This nanobody covers a mostly loop-built patch of alkane oxidation protein activator PraB, from Rhodanobacteraceae. The patch has a greasy middle made of leucines, flexible glycine stretches beside it, a proline-rich edge, and a few polar side chains around the rim. A good binder has to fill the greasy part snugly and still satisfy the exposed polar backbone. The structures and the binding outcomes below are all computed, not measured: plausible, but only predictions.

Target, PraB: MNGKNVLRLAASLLMIGSIHAHATKIGPAGSPFSATGTMVMRASGAAPTCNVTLSGVVLPDGSQAVINSVSVSGGLLCGNAKVKGLPWSIQAISPWSAFINGVAFDVPPFSRCGPATVNAQWNNNTNTLSVVRQPLGGNCTMETLSISPNPAFIFSDNVPAAATP
Starting nanobody: QVQLVESGGGLVQAGGSLRLSCAASGFIFPIKVVYWYRQAPGKEREWVAAISMRKPEDEYADSVKGRFTISRDNAKNTVYLQMNSLKPEDTAVYYCYVKRRGSYWGQGTQVTVSA

Structure prediction before any mutation:
């Protein structure tokens, strides 16, 4: 008569299911960062390639990288866009994927792009966050993004507390 | 009072040429970039070309590259759009635009290209 062992086995089976849903974290936690690269954004009949710099801080718990500043530069069209809706955030979903939340731009003549959540791919080996063809709303599309943070990010899964030895 | 005035539009047969002008006046701060946009009936306004007023830089939309040439005359505060090898799909109202502590549009000039 040991109902505690049966209850532990049932809880372990439920916790095994929960292990597949553990939170992915961004390191280095608490670190300020600057991510640079290129973006192609389609709006108003144009899709220029622009240099982009995102700056911010990884939260102390690694749950998000908060983007406090975005600059867009390069060709003549790139200075025309206005960044909106800051702060944005990067949220790791898995060791190879992320959301970029809150993405928004005003683009002449009348395009209001976003706010939108953008699906992104992450690669620990290349230290690159990339986007391929993500809608922003307002007839706007992020055709590409390729940025690399400094210091480099590491996306890693946490071990759930119930699975810790 | 800030003004942008386009001129030089008209009716032309396909394969023909037109030269548009955008004369700027009344700006307190020097203009940095002048943009041309166009709007065909039932379509959104789209970018065509841009020129820096300070640097030897210009850019063109893919649909007009090789056919259109943007140029400037800083003494007259005027920008020109030379449009060659015109096609019926170039039919639109053409607007000049300046962003300088505000957004400024001209009234537009009609370009109609017949087959």
């Amino acid at each position: 008569m040991n109902g505690k062992n049966v209850l532990r086995l049932a809880a372990s089976l439920l916790m095994i299911g929960s292990i597949h849903a553990h939170a992915t974290k961004i390191g280095p936690a608490g670190s300020p960062f600057s991510a640079t690269g290129t973006m192609v954004m389609r709006a108003s009949g144009a899709a220029p390639t622009c240099n982009v710099t995102l700056s911010g801080v990884v939260l102390p718990d690694g749950s998000q990288a908060v983007i406090n500043s975005v600059s867009v530069s390069g060709g003549l069209l790139c200075g025309n866009a206005k960044v909106k809706g800051l702060p944005w955030s990067i949220q790791a979903i898995s060791p190879w994927s992320a959301f970029i939340n809150g993405v928004a731009f005003d683009v002449p003549p009348f395009s209001r792009c976003g706010p939108a959540t953008v699906n992104a791919q992450w690669n620990n080996n290349t230290n690159t966050l990339s986007v391929v063809r993500q809608p922003l709303g307002g007839n706007c599309t992020m055709e590409t993004l390729s940025i690399s943070p400094n210091p480099a990010f590491i996306f890693s899964d946490n071990v759930p507390a119930a699975a810790t030895p | 009072q800030v003004q942008l005035v386009e001129s030089g539009g008209g009716l032309v047969q396909a394969g023909g040429s037109l030269r548009l002008s955008c004369a700027a006046s009344g700006f307190i701060f020097p203009i940095k970039v002048v943009y041309w946009y166009r709007q065909a009936p039932g379509k959104e306004r789209e970018w065509v070309a841009a020129i820096s007023m300070r640097k030897p830089e210009d850019e063109y939309a893919d649909s007009v590259k090789g056919r259109f040439t943007i140029s400037r005359d800083n003494a007259k505060n005027t920008v020109y759009l030379q449009m060659n090898s015109l096609k019926p799909e170039d039919t639109a109202v053409y607007y000049c635009y300046v962003k300088r502590r505000g957004s400024y549009w001209g009234q537009g000039t009609q370009v109609t290209v017949s087959a």

Numbering simply runs along each chain as shown, so it isn't a standard antibody scheme.

In the starting model, target L76 is the hub. Binder V33, Y35, A50, E57 and E59 all touch it, and the side chains of Y35 and E59 also hydrogen-bond to its backbone. Binder W47 covers target A46 and L77. On the proline edge, binder Y97 meets P108, while Y37, R45 and W105 meet P109. Each step below is tried on the best design so far, which I'll call the template.

## Step 1: F29G/K99Y

Versus the template, F29G/K99Y is predicted to bind much better, so it becomes the new template. F29, in CDR1, has no steady contact with the target before or after. K99, in CDR3, only grazes target N80 and K82, whereas Y99 lies against N80 and P108. A likely reason is that an aromatic ring covers this surface better than a lysine chain does. The two mutations came together, so the contacts point to K99Y without proving it.

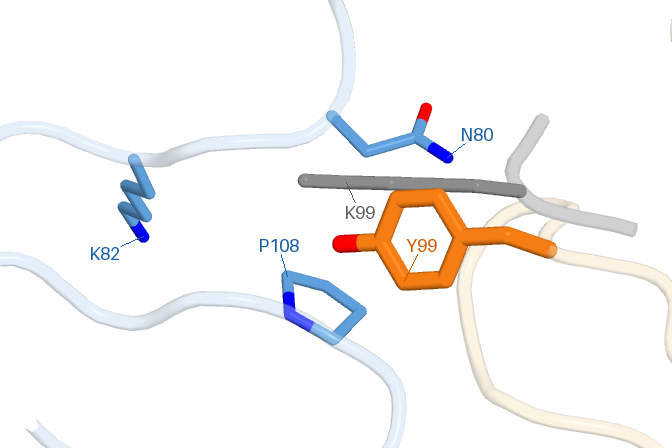
Close-up of K99Y with target residues N80, K82 and P108; the old side chain is gray, the new one orange and the target's residues blue. The close-ups each come from a single predicted structure, whose polar contacts are dashed; the text goes by what most predictions agree on, which may be fewer bonds.

## Step 2: E57K

Predicted binding affinity following E57K turns out higher, and the mutation is carried forward. Position 57 is in CDR2. E57 rests on target L76; K57 does too, and its side chain adds a hydrogen bond to the backbone of target G74. That extra polar contact probably accounts for the gain, and since this is a single mutation, the credit is clear.

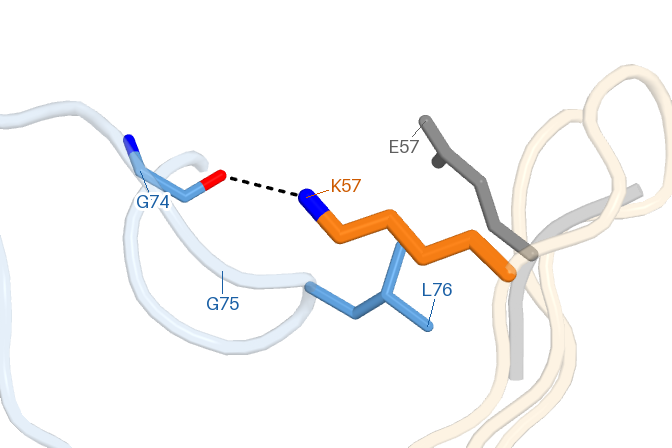
Close-up of E57K with target residues G74, G75 and L76.

## Step 3: K57F/E59F

If K57F/E59F is introduced into the binder, predicted binding to the target weakens greatly, and the template stays. Both positions are in CDR2. K57 supplies the bond to the G74 backbone, and E59 touches target G75 and L76 while bonding to the L76 backbone. Phenylalanine side chains can't form hydrogen bonds like these, which may be the problem. The model finds no reliable placement for this variant, so its new contacts can't be read, nor can the two mutations be separated.

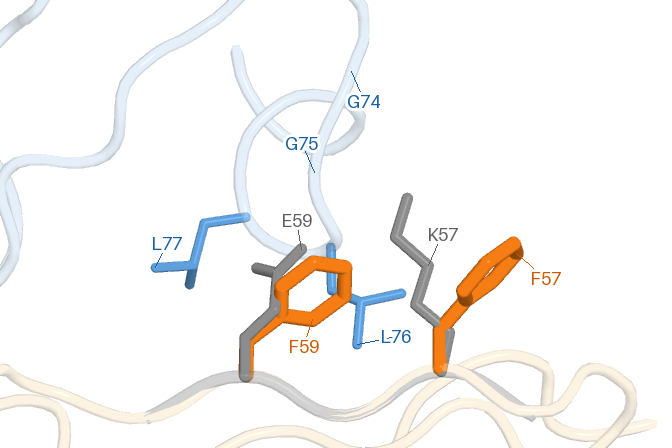
Close-up of K57F and E59F, laid onto the earlier design's pose, with target residues G74, G75, L76 and L77.

## Step 4: K57N/Y97L

For the binder in complex with the target, the K57N/Y97L variant is predicted to be an affinity-reducing change, so the template stays. N57 still touches target L76 but loses the hydrogen bond to the G74 backbone, perhaps because asparagine is shorter than lysine. In CDR3, L97 keeps the contact with target P109 that Y97 had. The visible loss is at 57, though swapping an aromatic ring for leucine could also contribute.

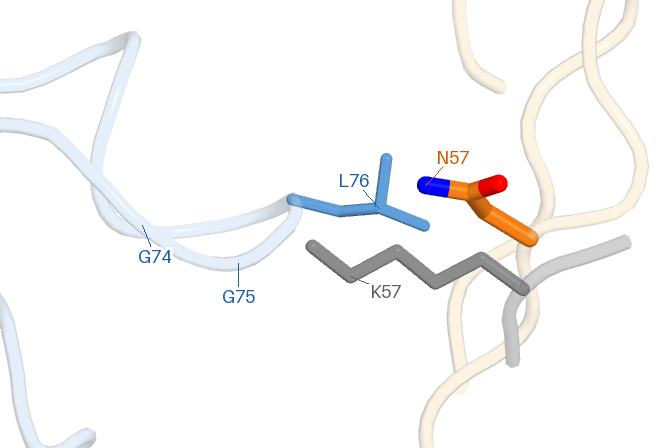
Close-up of K57N with target residues G74, G75 and L76.

## Step 5: A50E

Versus the template, A50E is predicted to bind much worse, and it is dropped. A50 is a small CDR2 residue sitting against target L76. Glutamate is both larger and charged, a poor match for a tight spot beside a leucine. That is an inference, because the variant has no dependable modelled pose to show where E50 goes.

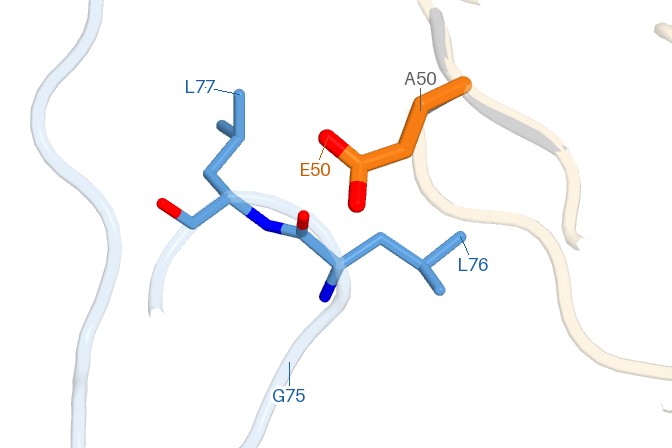
Close-up of A50E, laid onto the earlier design's pose, with target residues G75, L76 and L77.

## Step 6: K57I/S103N

Predicted binding affinity following K57I/S103N turns out essentially unchanged, so the template stays. I57 keeps the contact with target L76 but gives up the hydrogen bond to the G74 backbone. In CDR3, S103 is only marginally in contact with target P108 and P109, while N103 settles on P109 and its side chain bonds to the P109 backbone. One polar contact lost and one gained may roughly cancel, but the pair can't show what each mutation does alone.

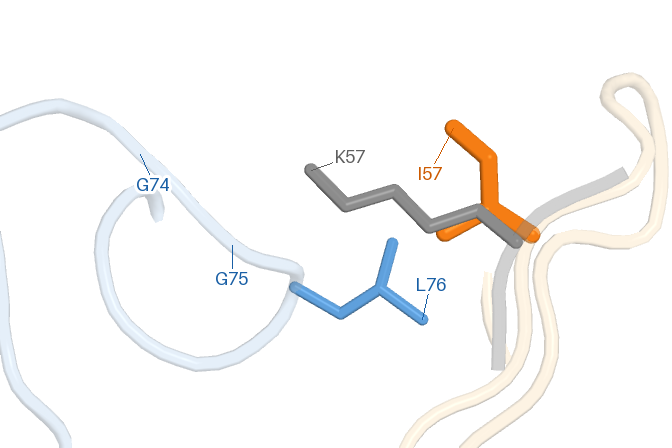
Close-up of K57I with target residues G74, G75 and L76.

## Step 7: Y97R

If Y97R is introduced into the binder, predicted binding to the target weakens greatly, and the template stays. Y97 lies against target P109. Arginine replaces a ring that suits proline with a flexible, charged chain, which probably fits this edge less well. The variant's pose is too uncertain to say what R97 touches.

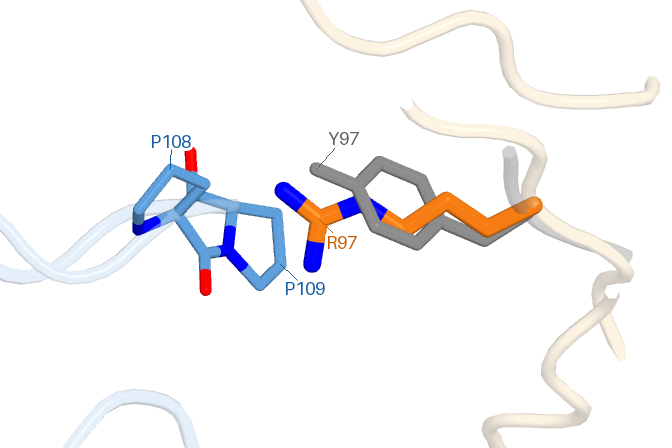
Close-up of Y97R, laid onto the earlier design's pose, with target residues P108 and P109.

## Step 8: K57E/Y99K

For the binder in complex with the target, the K57E/Y99K variant is predicted to be a strongly affinity-reducing change, and it is not kept. E57 holds on to target L76 but loses the G74 backbone bond. K99 still touches target N80 but no longer P108, plausibly because it lacks tyrosine's ring. Other contacts go too: Y35 loses its hydrogen bond to N80, W47 its backbone-to-backbone bond with G45, and Y97 its place on P109. The two mutations share the blame.

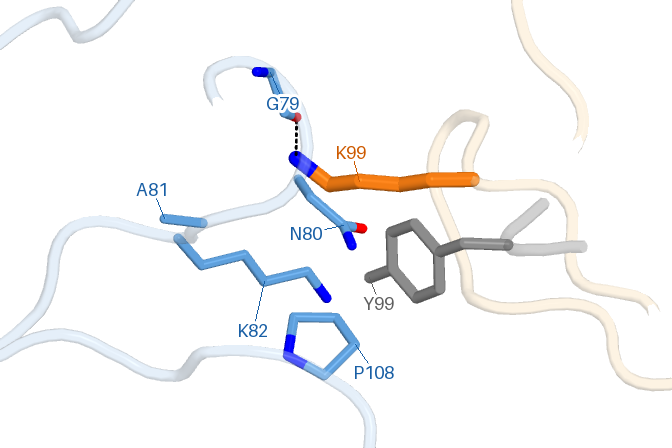
Close-up of Y99K with target residues G79, N80, A81, K82 and P108.

## Step 9: A50D/Y99E

Versus the template, A50D/Y99E is predicted to bind much worse, so the template stays. A50 sits against target L76, and Y99 covers N80 and P108. Both replacements bring a negative charge, and neither offers the nonpolar surface it displaces, a likely handicap. No trustworthy pose emerges, so the new contacts, and each mutation's share, remain unknown.

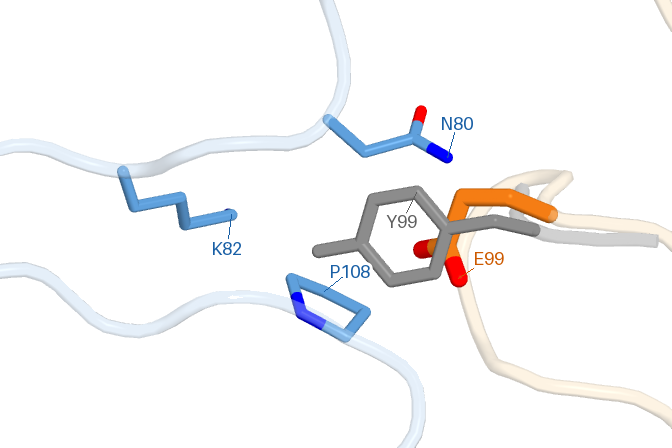
Close-up of Y99E, laid onto the earlier design's pose, with target residues N80, K82 and P108.

## Step 10: K57W/Y99Q

Predicted binding affinity following K57W/Y99Q turns out much lower, and the template stays. The template uses K57 for target G74 and L76, and Y99 for N80 and P108. Tryptophan has no flexible charged end to replace lysine's, and glutamine has no ring to replace tyrosine's, so both sites may suffer. The model is not settled enough to confirm this or to divide the effect.

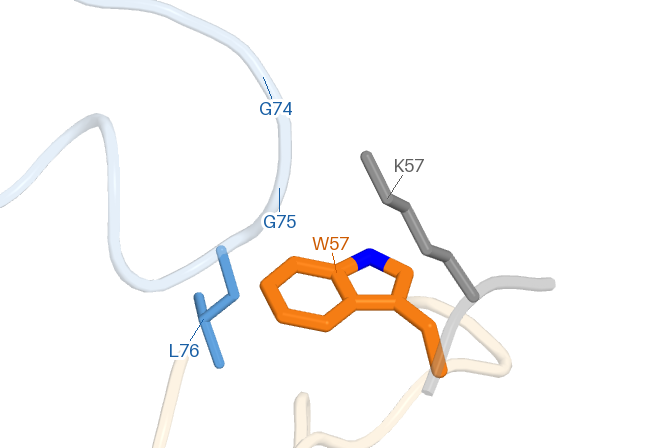
Close-up of K57W with target residues G74, G75 and L76.

## Step 11: Y35L/I51V

If Y35L/I51V is introduced into the binder, predicted binding to the target weakens, so the template stays. In CDR1, Y35 touches target L77 and hydrogen-bonds to both N80 and the L76 backbone. L35 keeps only L77, since leucine's side chain can't hydrogen-bond. In CDR2, position 51 has just a marginal contact with L76 either way. The contacts therefore point to Y35L, but this pair doesn't isolate it.

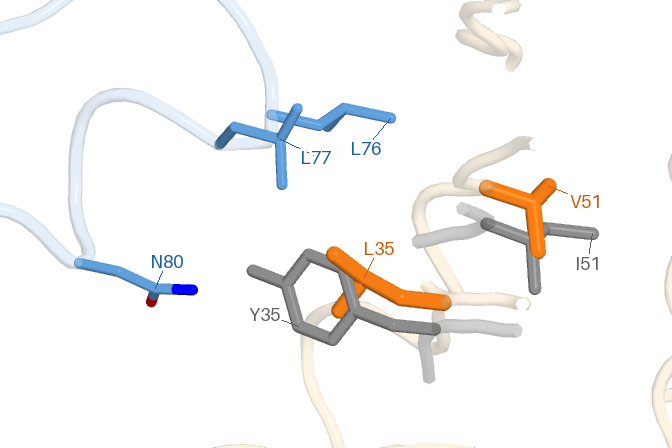
Close-up of Y35L and I51V with target residues L76, L77 and N80.

## Step 12: Y35E/S52G

For the binder in complex with the target, the Y35E/S52G variant is predicted to be a strongly affinity-reducing change, and the template stays. E35 still touches target L77 but makes neither of Y35's hydrogen bonds; a charged group against a leucine is probably unwelcome. Position 52, in CDR2, stays at the fringe of L76. Elsewhere, A50 loses L76 and E59 loses G75, while Y37 and W105 pick up F110. Those gains evidently don't compensate, and S52G may play some part.

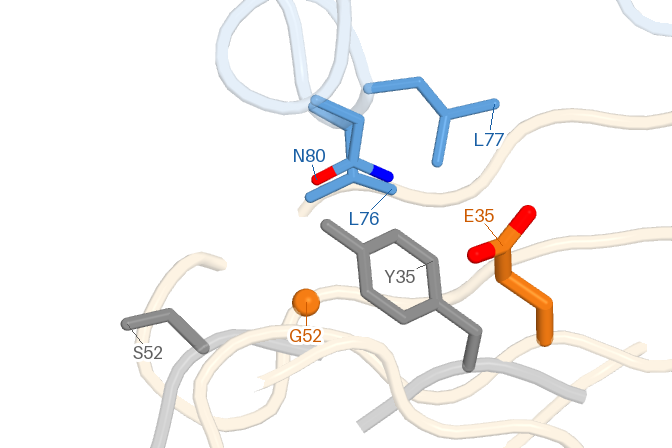
Close-up of Y35E and S52G with target residues L76, L77 and N80.

## Step 13: A50V/S103W

Versus the template, A50V/S103W is predicted to bind much worse, and it is dropped. V50 still touches target L76, but V33 loses that leucine, Y35 loses its bond to the L76 backbone, and Y99 comes away from N80. S52 gains L76 in exchange. W103 finds no steady contact with the target. Extra bulk at one or both positions may disturb the fit, but the pair doesn't say which.

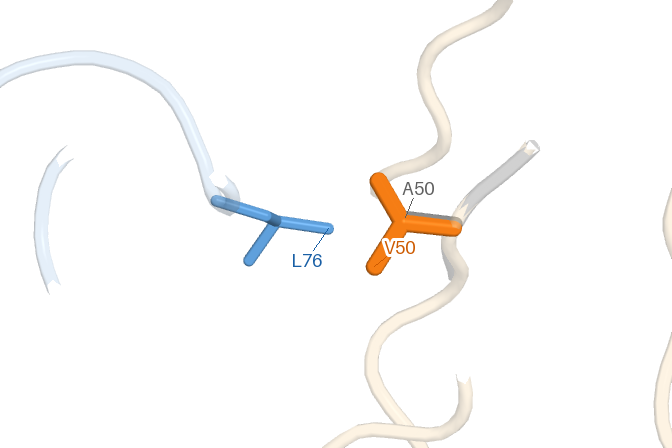
Close-up of A50V with target residue L76.

## Step 14: Y99R

Predicted binding affinity following Y99R turns out much lower, so the template stays. This time position 99 changes alone. Y99 covers target N80 and P108; R99 has only slight contact with N80 and K82. Losing the aromatic ring is the likely cause. Y35 and Y97 gain some packing, on N80 and P108, but Y35's hydrogen bond to N80 and two of W47's contacts disappear.

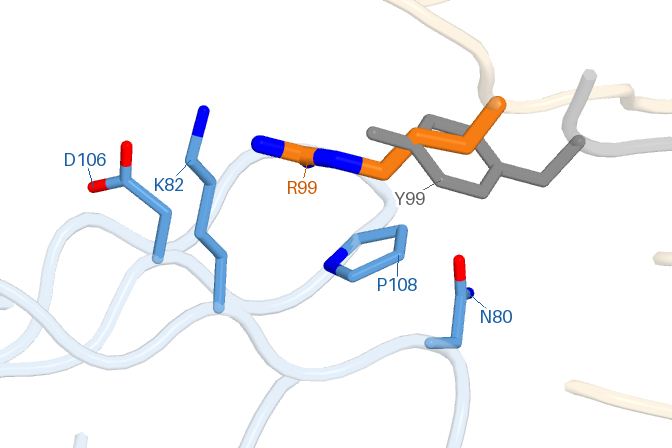
Close-up of Y99R with target residues N80, K82, D106 and P108.

## Step 15: R101G/S103N

If R101G/S103N is introduced into the binder, predicted binding to the target improves, and both mutations join the template. R101, in CDR3, has no steady target contact, and neither does G101. N103 lies on target P109 and its side chain bonds to the P109 backbone, as it did in step 6. That added polar contact is the likeliest source of the gain, though R101G could help in ways the contacts don't show.

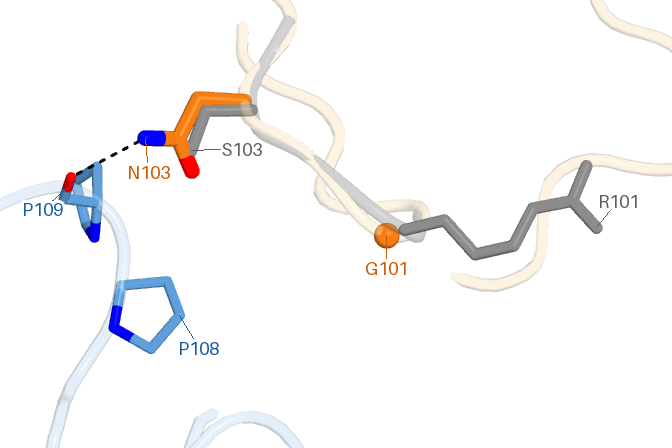
Close-up of R101G and S103N with target residues P108 and P109.

## Step 16: Y35L

For the binder in complex with the target, the Y35L variant is predicted to be a strongly affinity-reducing change, so the template stays. With no partner mutation, the effect belongs to position 35. Y35 touches target L76 and L77 and hydrogen-bonds to N80 and the L76 backbone; L35 keeps only L77. Leucine is greasy enough for this surface but can't replace the polar contacts.

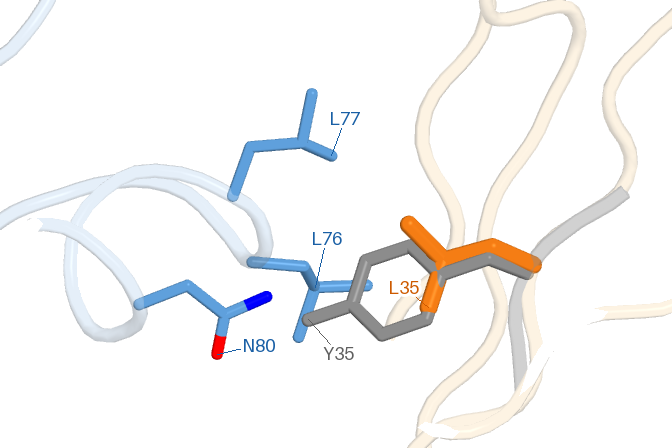
Close-up of Y35L with target residues L76, L77 and N80.

## Step 17: G29F

Versus the template, G29F is predicted to bind about equally well, so the template stays. This restores the starting residue at position 29, and neither glycine nor phenylalanine has a steady target contact, which fits the flat result. It also makes K99Y the likelier source of the step 1 gain, although the rest of the binder has changed since then.

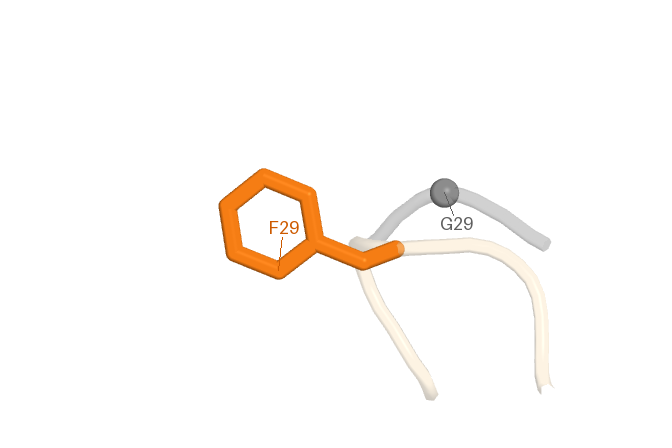
Close-up of G29F, with no target residue close enough to be drawn.

## The final design and what this target wants

The best design is the step 15 template, which carries F29G, E57K, K99Y, R101G and S103N. It is predicted to bind far better than the start.

Final nanobody: QVQLVESGGGLVQAGGSLRLSCAASGFIGPIKVVYWYRQAPGKEREWVAAISMRKPKDEYADSVKGRFTISRDNAKNTVYLQMNSLKPEDTAVYYCYVYRGGNYWGQGTQVTVSA

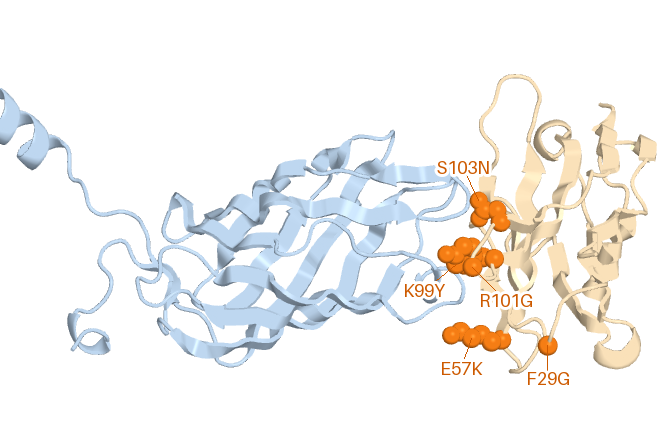
The whole final complex, with the target pale blue, the binder pale orange and the side chains that differ from the start as orange spheres.

The predictions favor a binder that fills the surface around target L76 and L77 while also bonding to the nearby backbone. Position 35 wants tyrosine, which does both; leucine and glutamate both lose its hydrogen bonds. Position 50 favors small, uncharged alanine. Glutamate fails there on its own, while aspartate and valine fail only in pairs, so those two are less certain.

Position 57 does best with lysine, which reaches both L76 and the G74 backbone. Isoleucine holds level only alongside S103N, and the other replacements come in losing pairs. E59 looks worth keeping for its bond to the L76 backbone, but it was only changed together with 57.

Toward target N80 and the prolines, position 99 wants an aromatic tyrosine: arginine fails alone, and lysine, glutamate and glutamine fail in company. Tyrosine also suits position 97, where arginine is clearly disfavored and leucine is unresolved. Asparagine at 103 looks useful for the P109 backbone, with some credit possibly due to R101G.

V33, Y37, E44, R45, W47 and W105 also contact the target in the final model, but they were never varied, so their importance is untested. Above all, the predictions advise against putting charge or bulk beside L76, or trading a tyrosine that both packs and hydrogen-bonds for a side chain that can only pack.